Client: The target is a glutamate synthase central-N domain-containing protein from Rhabditida: MMLSYLQVLKRTTYKGWRTKVIDIVYPTQHDSKGLVPALDRICSEACAAALDGYQVIVLSDRRVCRQLVAISPLLALGAVHQCLLKQQLRMKVAFSMIIYG

The starting nanobody, numbered sequentially, is: QVQLQESGGGLVQAGGSLRLSCAASGITVSTNPMAWYRQTPGKQRERIAIIFRYGITSYVDSVKGRFTISRDDAKNTMYLQMNSLIPEDTAVYYCNLLRISYDYVAQFWGRGTQVTVSS

Modelled complex:
Amino acid sequence: MMLSYLQVLKRTTYKGWRTKVIDIVYPTQHDSKGLVPALDRICSEACAAALDGYQVIVLSDRRVCRQLVAISPLLALGAVHQCLLKQQLRMKVAFSMIIYG
Amino acid sequence: QVQLQESGGGLVQAGGSLRLSCAASGITVSTNPMAWYRQTPGKQRERIAIIFRYGITSYVDSVKGRFTISRDDAKNTMYLQMNSLIPEDTAVYYCNLLRISYDYVAQFWGRGTQVTVSS
């Protein structure tokens, strides 16, 4: 958990840093079949964010509820990290996490 | 060679609807993330809607519930259905495709289509 890092990022938003929040949840009704599409979405969102000039990507499970289940934060982080590394985009962004509860 | 061609823009009164199309050639729309961006003069281009490989969609808050992104794999075309238009929706709308390969990502852009919403 990088709570102090998030506090620094919020403090620097006055300096034009852009943060993209990516929800690491998918519909509960998709059950095990929702995981691969959700990981593909999350990695694609991260690539798009890096190309759009965002400097920080926040992986968040804050929207978890009865209708939305969370991807394991470690799995989501690892998948996005590896995707951005392979696309030679990893150095453009910093990661942070918001994990509920 | 990959080409994206937008159509369907124009002038519409507030409260009206438009459907934008983005026809793709040289690349398959079903296997690549595609998005709509818009830009007003003096501002950075904003991504407003995206559709991912498996059909998941995402929208910015300002268009949620009013705009719907979709695609027709048989016609190799992406769409943006824009309902309940407001003057703030006036912009040039651009089609975007991300080709995500194992070791690189490439962006492709259309030339843009103007949407003007009058009050």

Consultant: Every structure and binding outcome here comes from computation rather than experiment.

Client: What does F52I/R53N/I56K/Y104L do to the nanobody?

Consultant: It ranks far lower than the start, with no reliable placement on the target. Originally, binder Phe52 lies against target Arg41, Ser44 and Glu45, and Ile56 against Pro37 and Arg41. Removing the ring and putting a positive lysine beside Arg41 could both hurt, but the four changes cannot be separated.

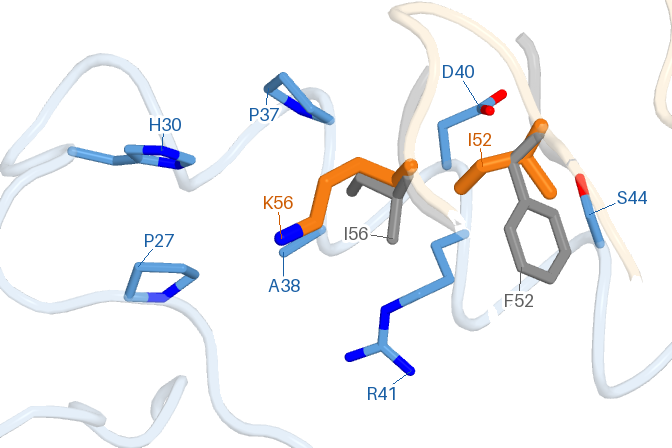
F52I and I56K overlaid on the earlier pose near Pro37, Arg41 and Ser44, with old side chains gray, new ones orange and target residues blue. Here and below, any dashes link polar atoms that lie close in one sampled model; the discussion ignores those that don't recur across predictions.

Client: And A106T, in CDR3?

Consultant: The ranking is about the same. Neither alanine nor threonine makes a lasting target contact there, so the starting design remains the current lead.

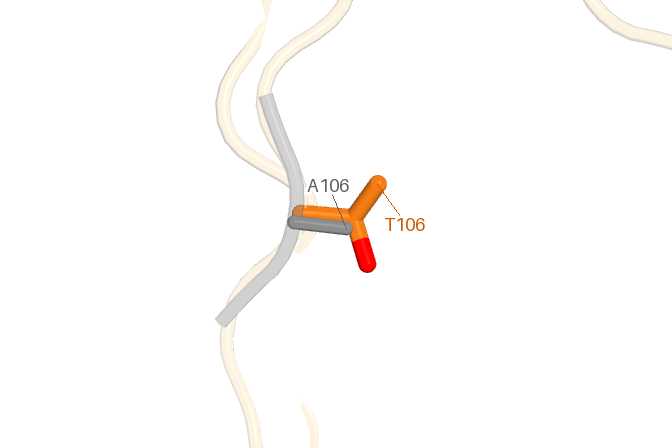
A106T, with no target residue near enough to draw.

Client: What about Y54W, in CDR2?

Consultant: That is expected to reduce affinity sharply, and the binding position becomes uncertain. Binder Tyr54 rests on target Pro37 and Asp40. Aromatic rings often sit well against proline, but tryptophan's double ring may be too large here.

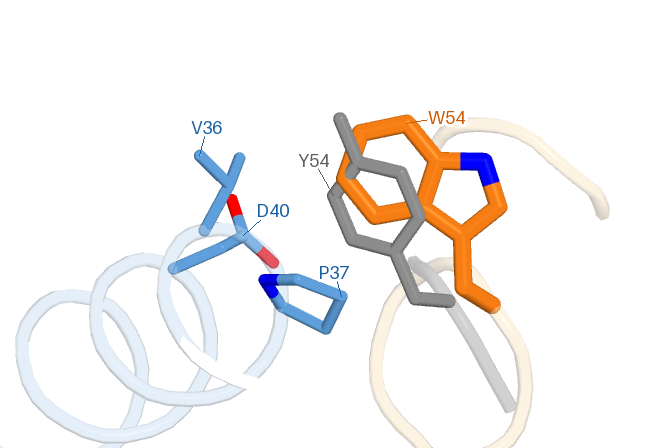
Y54W overlaid on the earlier pose, beside target Val36, Pro37 and Asp40.

Client: How does F52E/Y54W/I100T/Y102Q compare?

Consultant: Far lower, again without a dependable model of the complex. Y54W alone is enough for such a drop, so this says little about the others. Chemically, Glu52 would bring negative charge near target Glu45, and Thr100 would offer less hydrophobic surface to target Ser44 and Cys47.

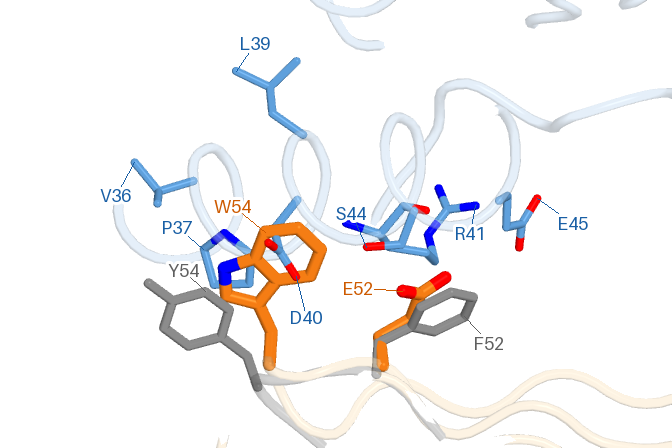
F52E and Y54W overlaid on the earlier pose, near target Pro37, Asp40, Arg41 and Glu45.

Client: Next is F52Y/I56E/Y102D.

Consultant: This ranks higher and becomes the current lead. Binder Tyr52 keeps the ring against target Arg41, Ser44 and Glu45. Glu56 gives up isoleucine's contact with Pro37 but forms a salt bridge with Arg41. Asp102 only grazes target Lys86 and Gln87, where tyrosine had side-chain packing and a backbone hydrogen bond. The new charge pair is a plausible source of the gain, though it is not isolated.

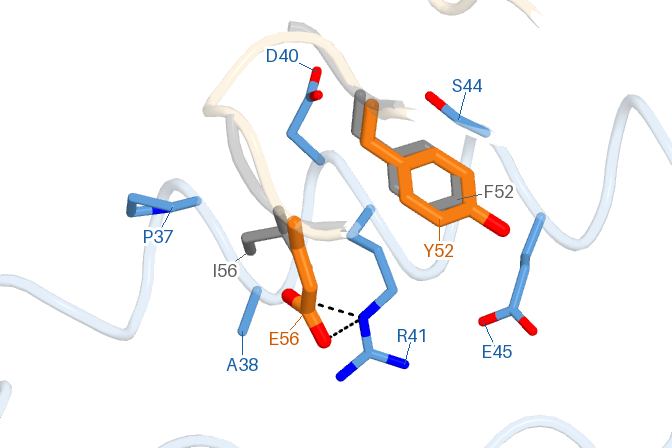
F52Y and I56E near target Pro37, Arg41, Ser44 and Glu45.

Client: What happens with P33A, in CDR1?

Consultant: It is expected to enhance affinity, and it is carried forward. Either residue only brushes target Ser44, but CDR3 resettles. Binder Leu98 gains Ser44, Ile100 gains Cys83, and Ser101 moves its backbone hydrogen bond from Gln87 to Lys86. Tyr104 loses its backbone bond to Gln87, and Val105 leaves Leu51. Removing the rigid proline may let CDR3 fit the target's helices better.

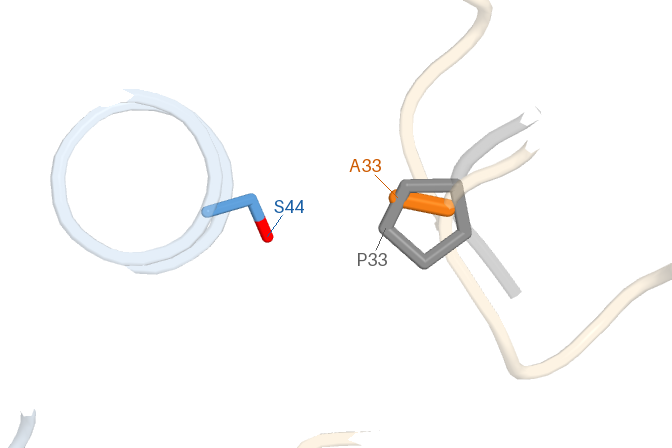
P33A beside target Ser44.

Client: And R53K on that background?

Consultant: It ranks level with the current lead, which stays. Both long, positive side chains lie against target Asp40, so they appear interchangeable.

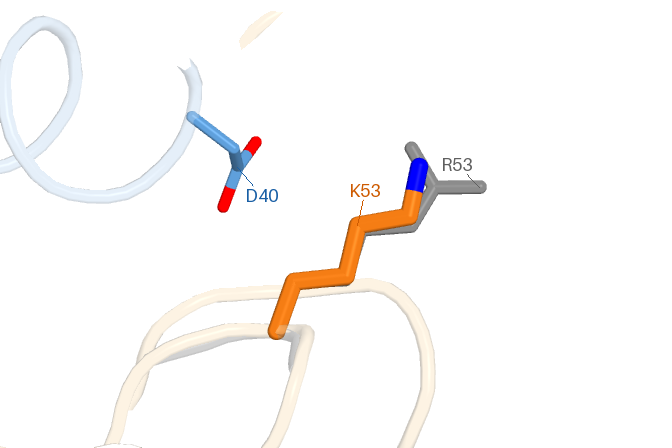
R53K beside target Asp40.

Client: How about T31K/Y54F/S101G/D102E?

Consultant: No real change in affinity is expected, and the lead stands. Binder Phe54 keeps target Pro37 and Asp40 while losing Val36, suggesting the hydroxyl is dispensable. Gly101 preserves the backbone bond to Lys86, which needs no side chain. Position 31 stays off the target, and 102 stays marginal. Binder Arg53 gains a salt bridge to Asp40, with no net benefit.

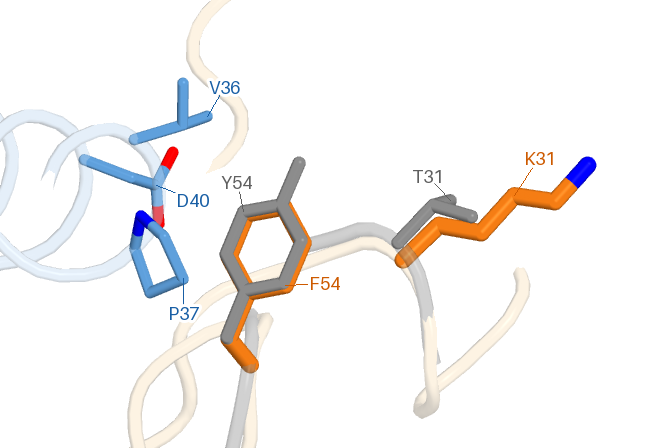
Y54F and T31K, with target Val36, Pro37 and Asp40.

Client: What does T28A/R53K/S58Q/A106T give?

Consultant: A higher ranking, so all four changes enter the current lead. Binder Ser58 had no stable contact, whereas the longer Gln58 hydrogen-bonds to target Glu45, and Tyr52 loses its own bond to that residue. Lys53 stays against Asp40, Thr106 skims Gln88, and Ala28 makes no lasting contact. R53K and A106T were each neutral earlier, which points toward Gln58 without proving it.

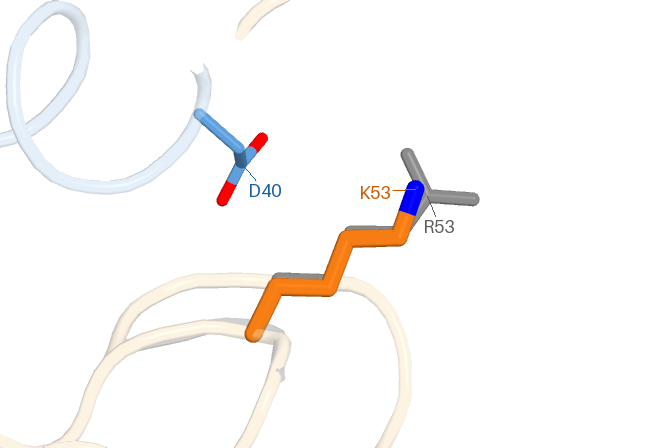
R53K next to target Asp40.

Client: And Y52M/L98G/I100Y/Q107L?

Consultant: The variant ranks far lower and cannot be placed with confidence. In the lead, binder Leu98 covers target Ser44 and Ala48, Ile100 fits among Ser44, Cys47, Cys83 and Lys86, and Gln107 meets Leu51. Glycine could leave a hollow and tyrosine could crowd its neighbors, while position 52 also loses its ring. Any of these might contribute.

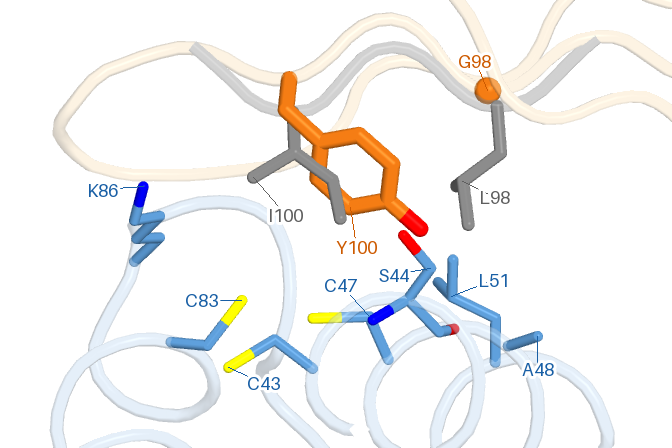
I100Y and L98G overlaid on the earlier pose, near target Ser44, Cys47, Ala48 and Cys83.

Client: What about E56W alone?

Consultant: A large reduction in affinity is expected. Tryptophan still touches target Arg41 but cannot form glutamate's salt bridge. Elsewhere, binder Lys53 loses Asp40, Leu98 loses Ser44 and Ile100 loses Cys83, while CDR3 regains backbone bonds to Gln87. Both the missing charge and the added bulk probably matter.

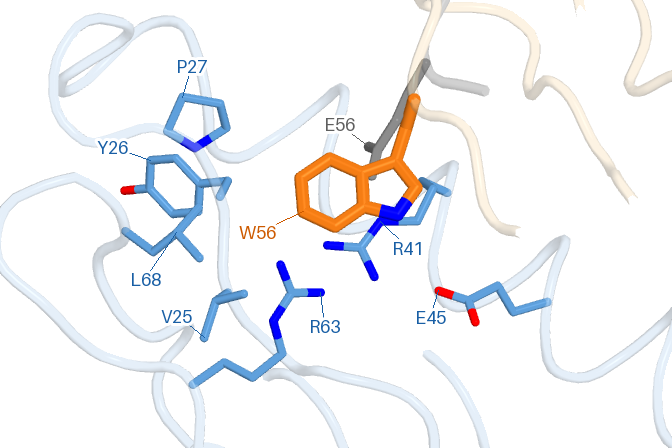
E56W with target Pro27, Arg41, Glu45 and Arg63.

Client: And L98F?

Consultant: It ranks lower. Phenylalanine contacts target Ser44 and Ala48 just as leucine does, but binder Ile100 loses Cys83 and Val105 loses Lys86. The larger ring may prop the rest of CDR3 away from the surface.

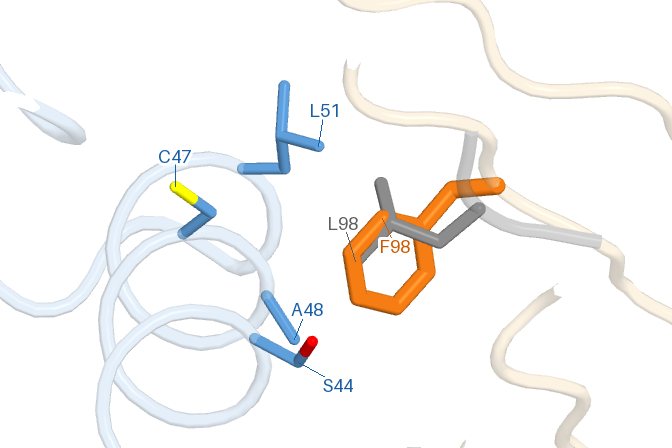
L98F near target Ser44, Cys47, Ala48 and Leu51.

Client: Where does Y54R/L98V/D103N/Y104Q land?

Consultant: Far below the current lead, with no trustworthy binding arrangement. It removes the binder's ring from target Pro37, shortens the side chain over Ala48, and replaces Tyr104, which both rests on and hydrogen-bonds to Gln87. Asp103 bonds to Gln87 through its backbone, which asparagine could also do. No single cause can be assigned.

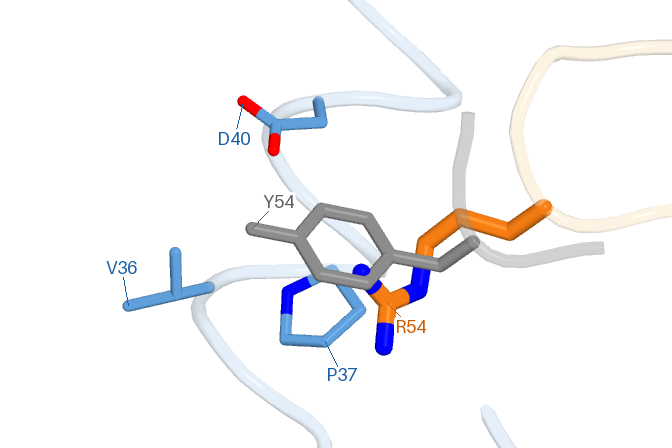
Y54R beside target Val36, Pro37 and Asp40.

Client: What about Y52F/Y54F/D102L?

Consultant: It ranks about even, leaving the lead in place. Binder Phe52 retains target Arg41, Ser44 and Glu45, and Phe54 retains Pro37 and Asp40. Leu102, like aspartate, hardly reaches Lys86. The rings seem to matter more than their hydroxyls.

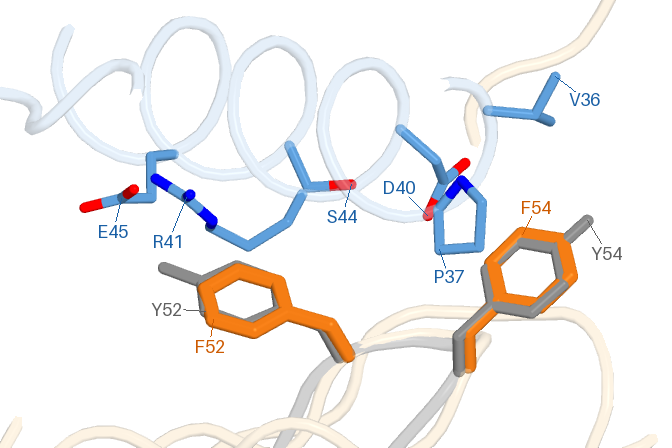
Y52F and Y54F along target Pro37, Asp40, Arg41, Ser44 and Glu45.

Client: And Y52F by itself?

Consultant: Predicted affinity is essentially unchanged, as are the ring's target neighbors. The lead keeps Tyr52, but in this background its hydroxyl adds nothing evident.

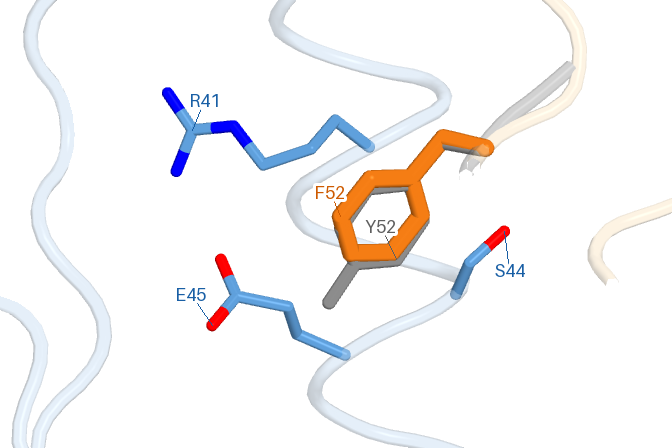
Y52F with target Arg41, Ser44 and Glu45.

Client: How does Q58G/I100L/S101T/D103P fare?

Consultant: It is expected to reduce affinity greatly. Binder Gly58 loses the hydrogen bond to target Glu45. Leu100 keeps Ser44 and Cys47 but misses Cys83 and Lys86, and Pro103, which has no backbone NH, loses the bond to Gln87. Thr101 and Val105 now bond to Gln87 through the backbone, and Leu98 leaves Ser44. CDR3 seems to slip toward its starting arrangement, though which change drives that is unclear.

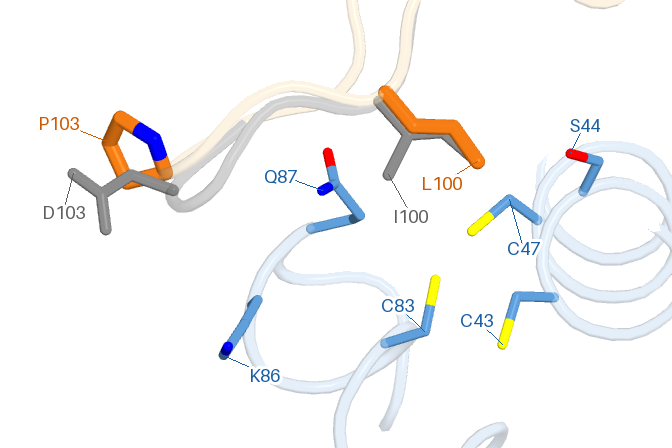
I100L and D103P near target Cys47, Cys83, Lys86 and Gln87.

Client: And V29I/Q58E/S101G/D102Y?

Consultant: This ranks much lower. Binder Glu58 gains a salt bridge to target Lys20, but trades its hydrogen bond with Glu45 for a likely repulsion. Ile29 stays off the target and Tyr102 makes only slight contact. Gly101, Tyr104 and Val105 form backbone bonds to Gln87, while Leu98 loses Ser44 and Ile100 loses Cys83. The like charges are a reasonable suspect, but the CDR3 changes may share responsibility.

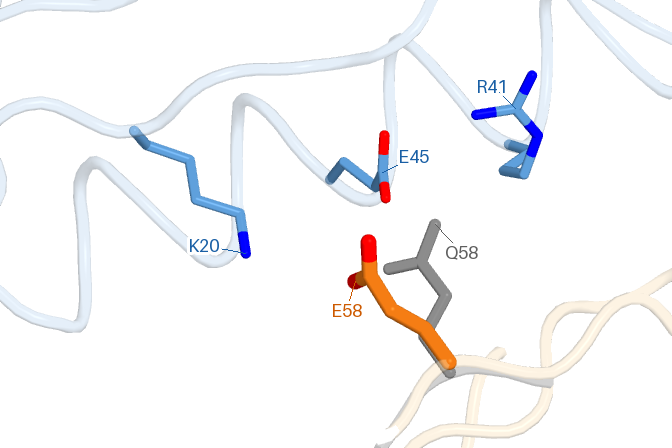
Q58E with target Lys20, Arg41 and Glu45.

Client: Which design comes out best overall?

Consultant: The one carrying T28A/P33A/F52Y/R53K/I56E/S58Q/Y102D/A106T. It ranks far higher than the start, with a confidently predicted interface: QVQLQESGGGLVQAGGSLRLSCAASGIAVSTNAMAWYRQTPGKQRERIAIIYKYGETQYVDSVKGRFTISRDDAKNTMYLQMNSLIPEDTAVYYCNLLRISDDYVTQFWGRGTQVTVSS

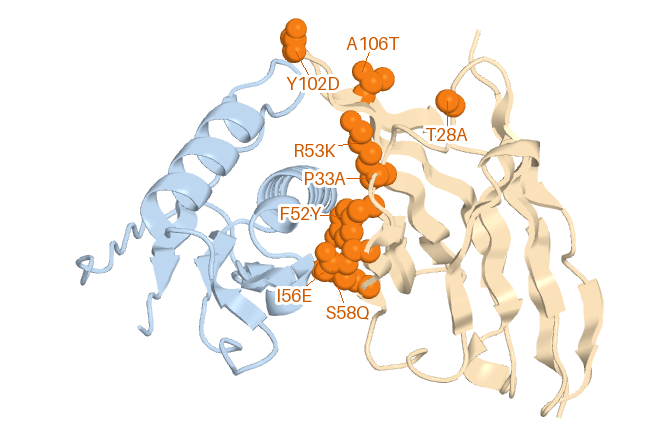
The final complex, with the target pale blue, the binder pale orange and side chains that differ from the start as orange spheres.

Client: So what does this target want from a binder?

Consultant: The predictions favor a CDR2 matched to the target helix running from Pro37 to Glu45. That means phenylalanine or tyrosine at binder positions 52 and 54, arginine or lysine at 53 beside Asp40, glutamate at 56 for Arg41, and probably neutral glutamine at 58 for Glu45.

In CDR3, they favor medium-sized aliphatic side chains: Leu98 over target Ser44 and Ala48, and Ile100 reaching Cys47 and Cys83, apparently helped by alanine at binder position 33. The best design also has binder residues 101, 103 and 104 hydrogen-bonding to target Lys86 or Gln87, Val105 against Cys47 and Lys86, and Gln107 against Leu51. Framework Tyr37 and Arg47 engage target Asp52, although neither is varied here.

They disfavor tryptophan at binder positions 54 or 56, phenylalanine at 98 and, less certainly, like charges facing target Arg41 or Glu45. Extra backbone bonds to Gln87 appear to be a poor trade when CDR3 loses its contacts with Ser44 and Cys83.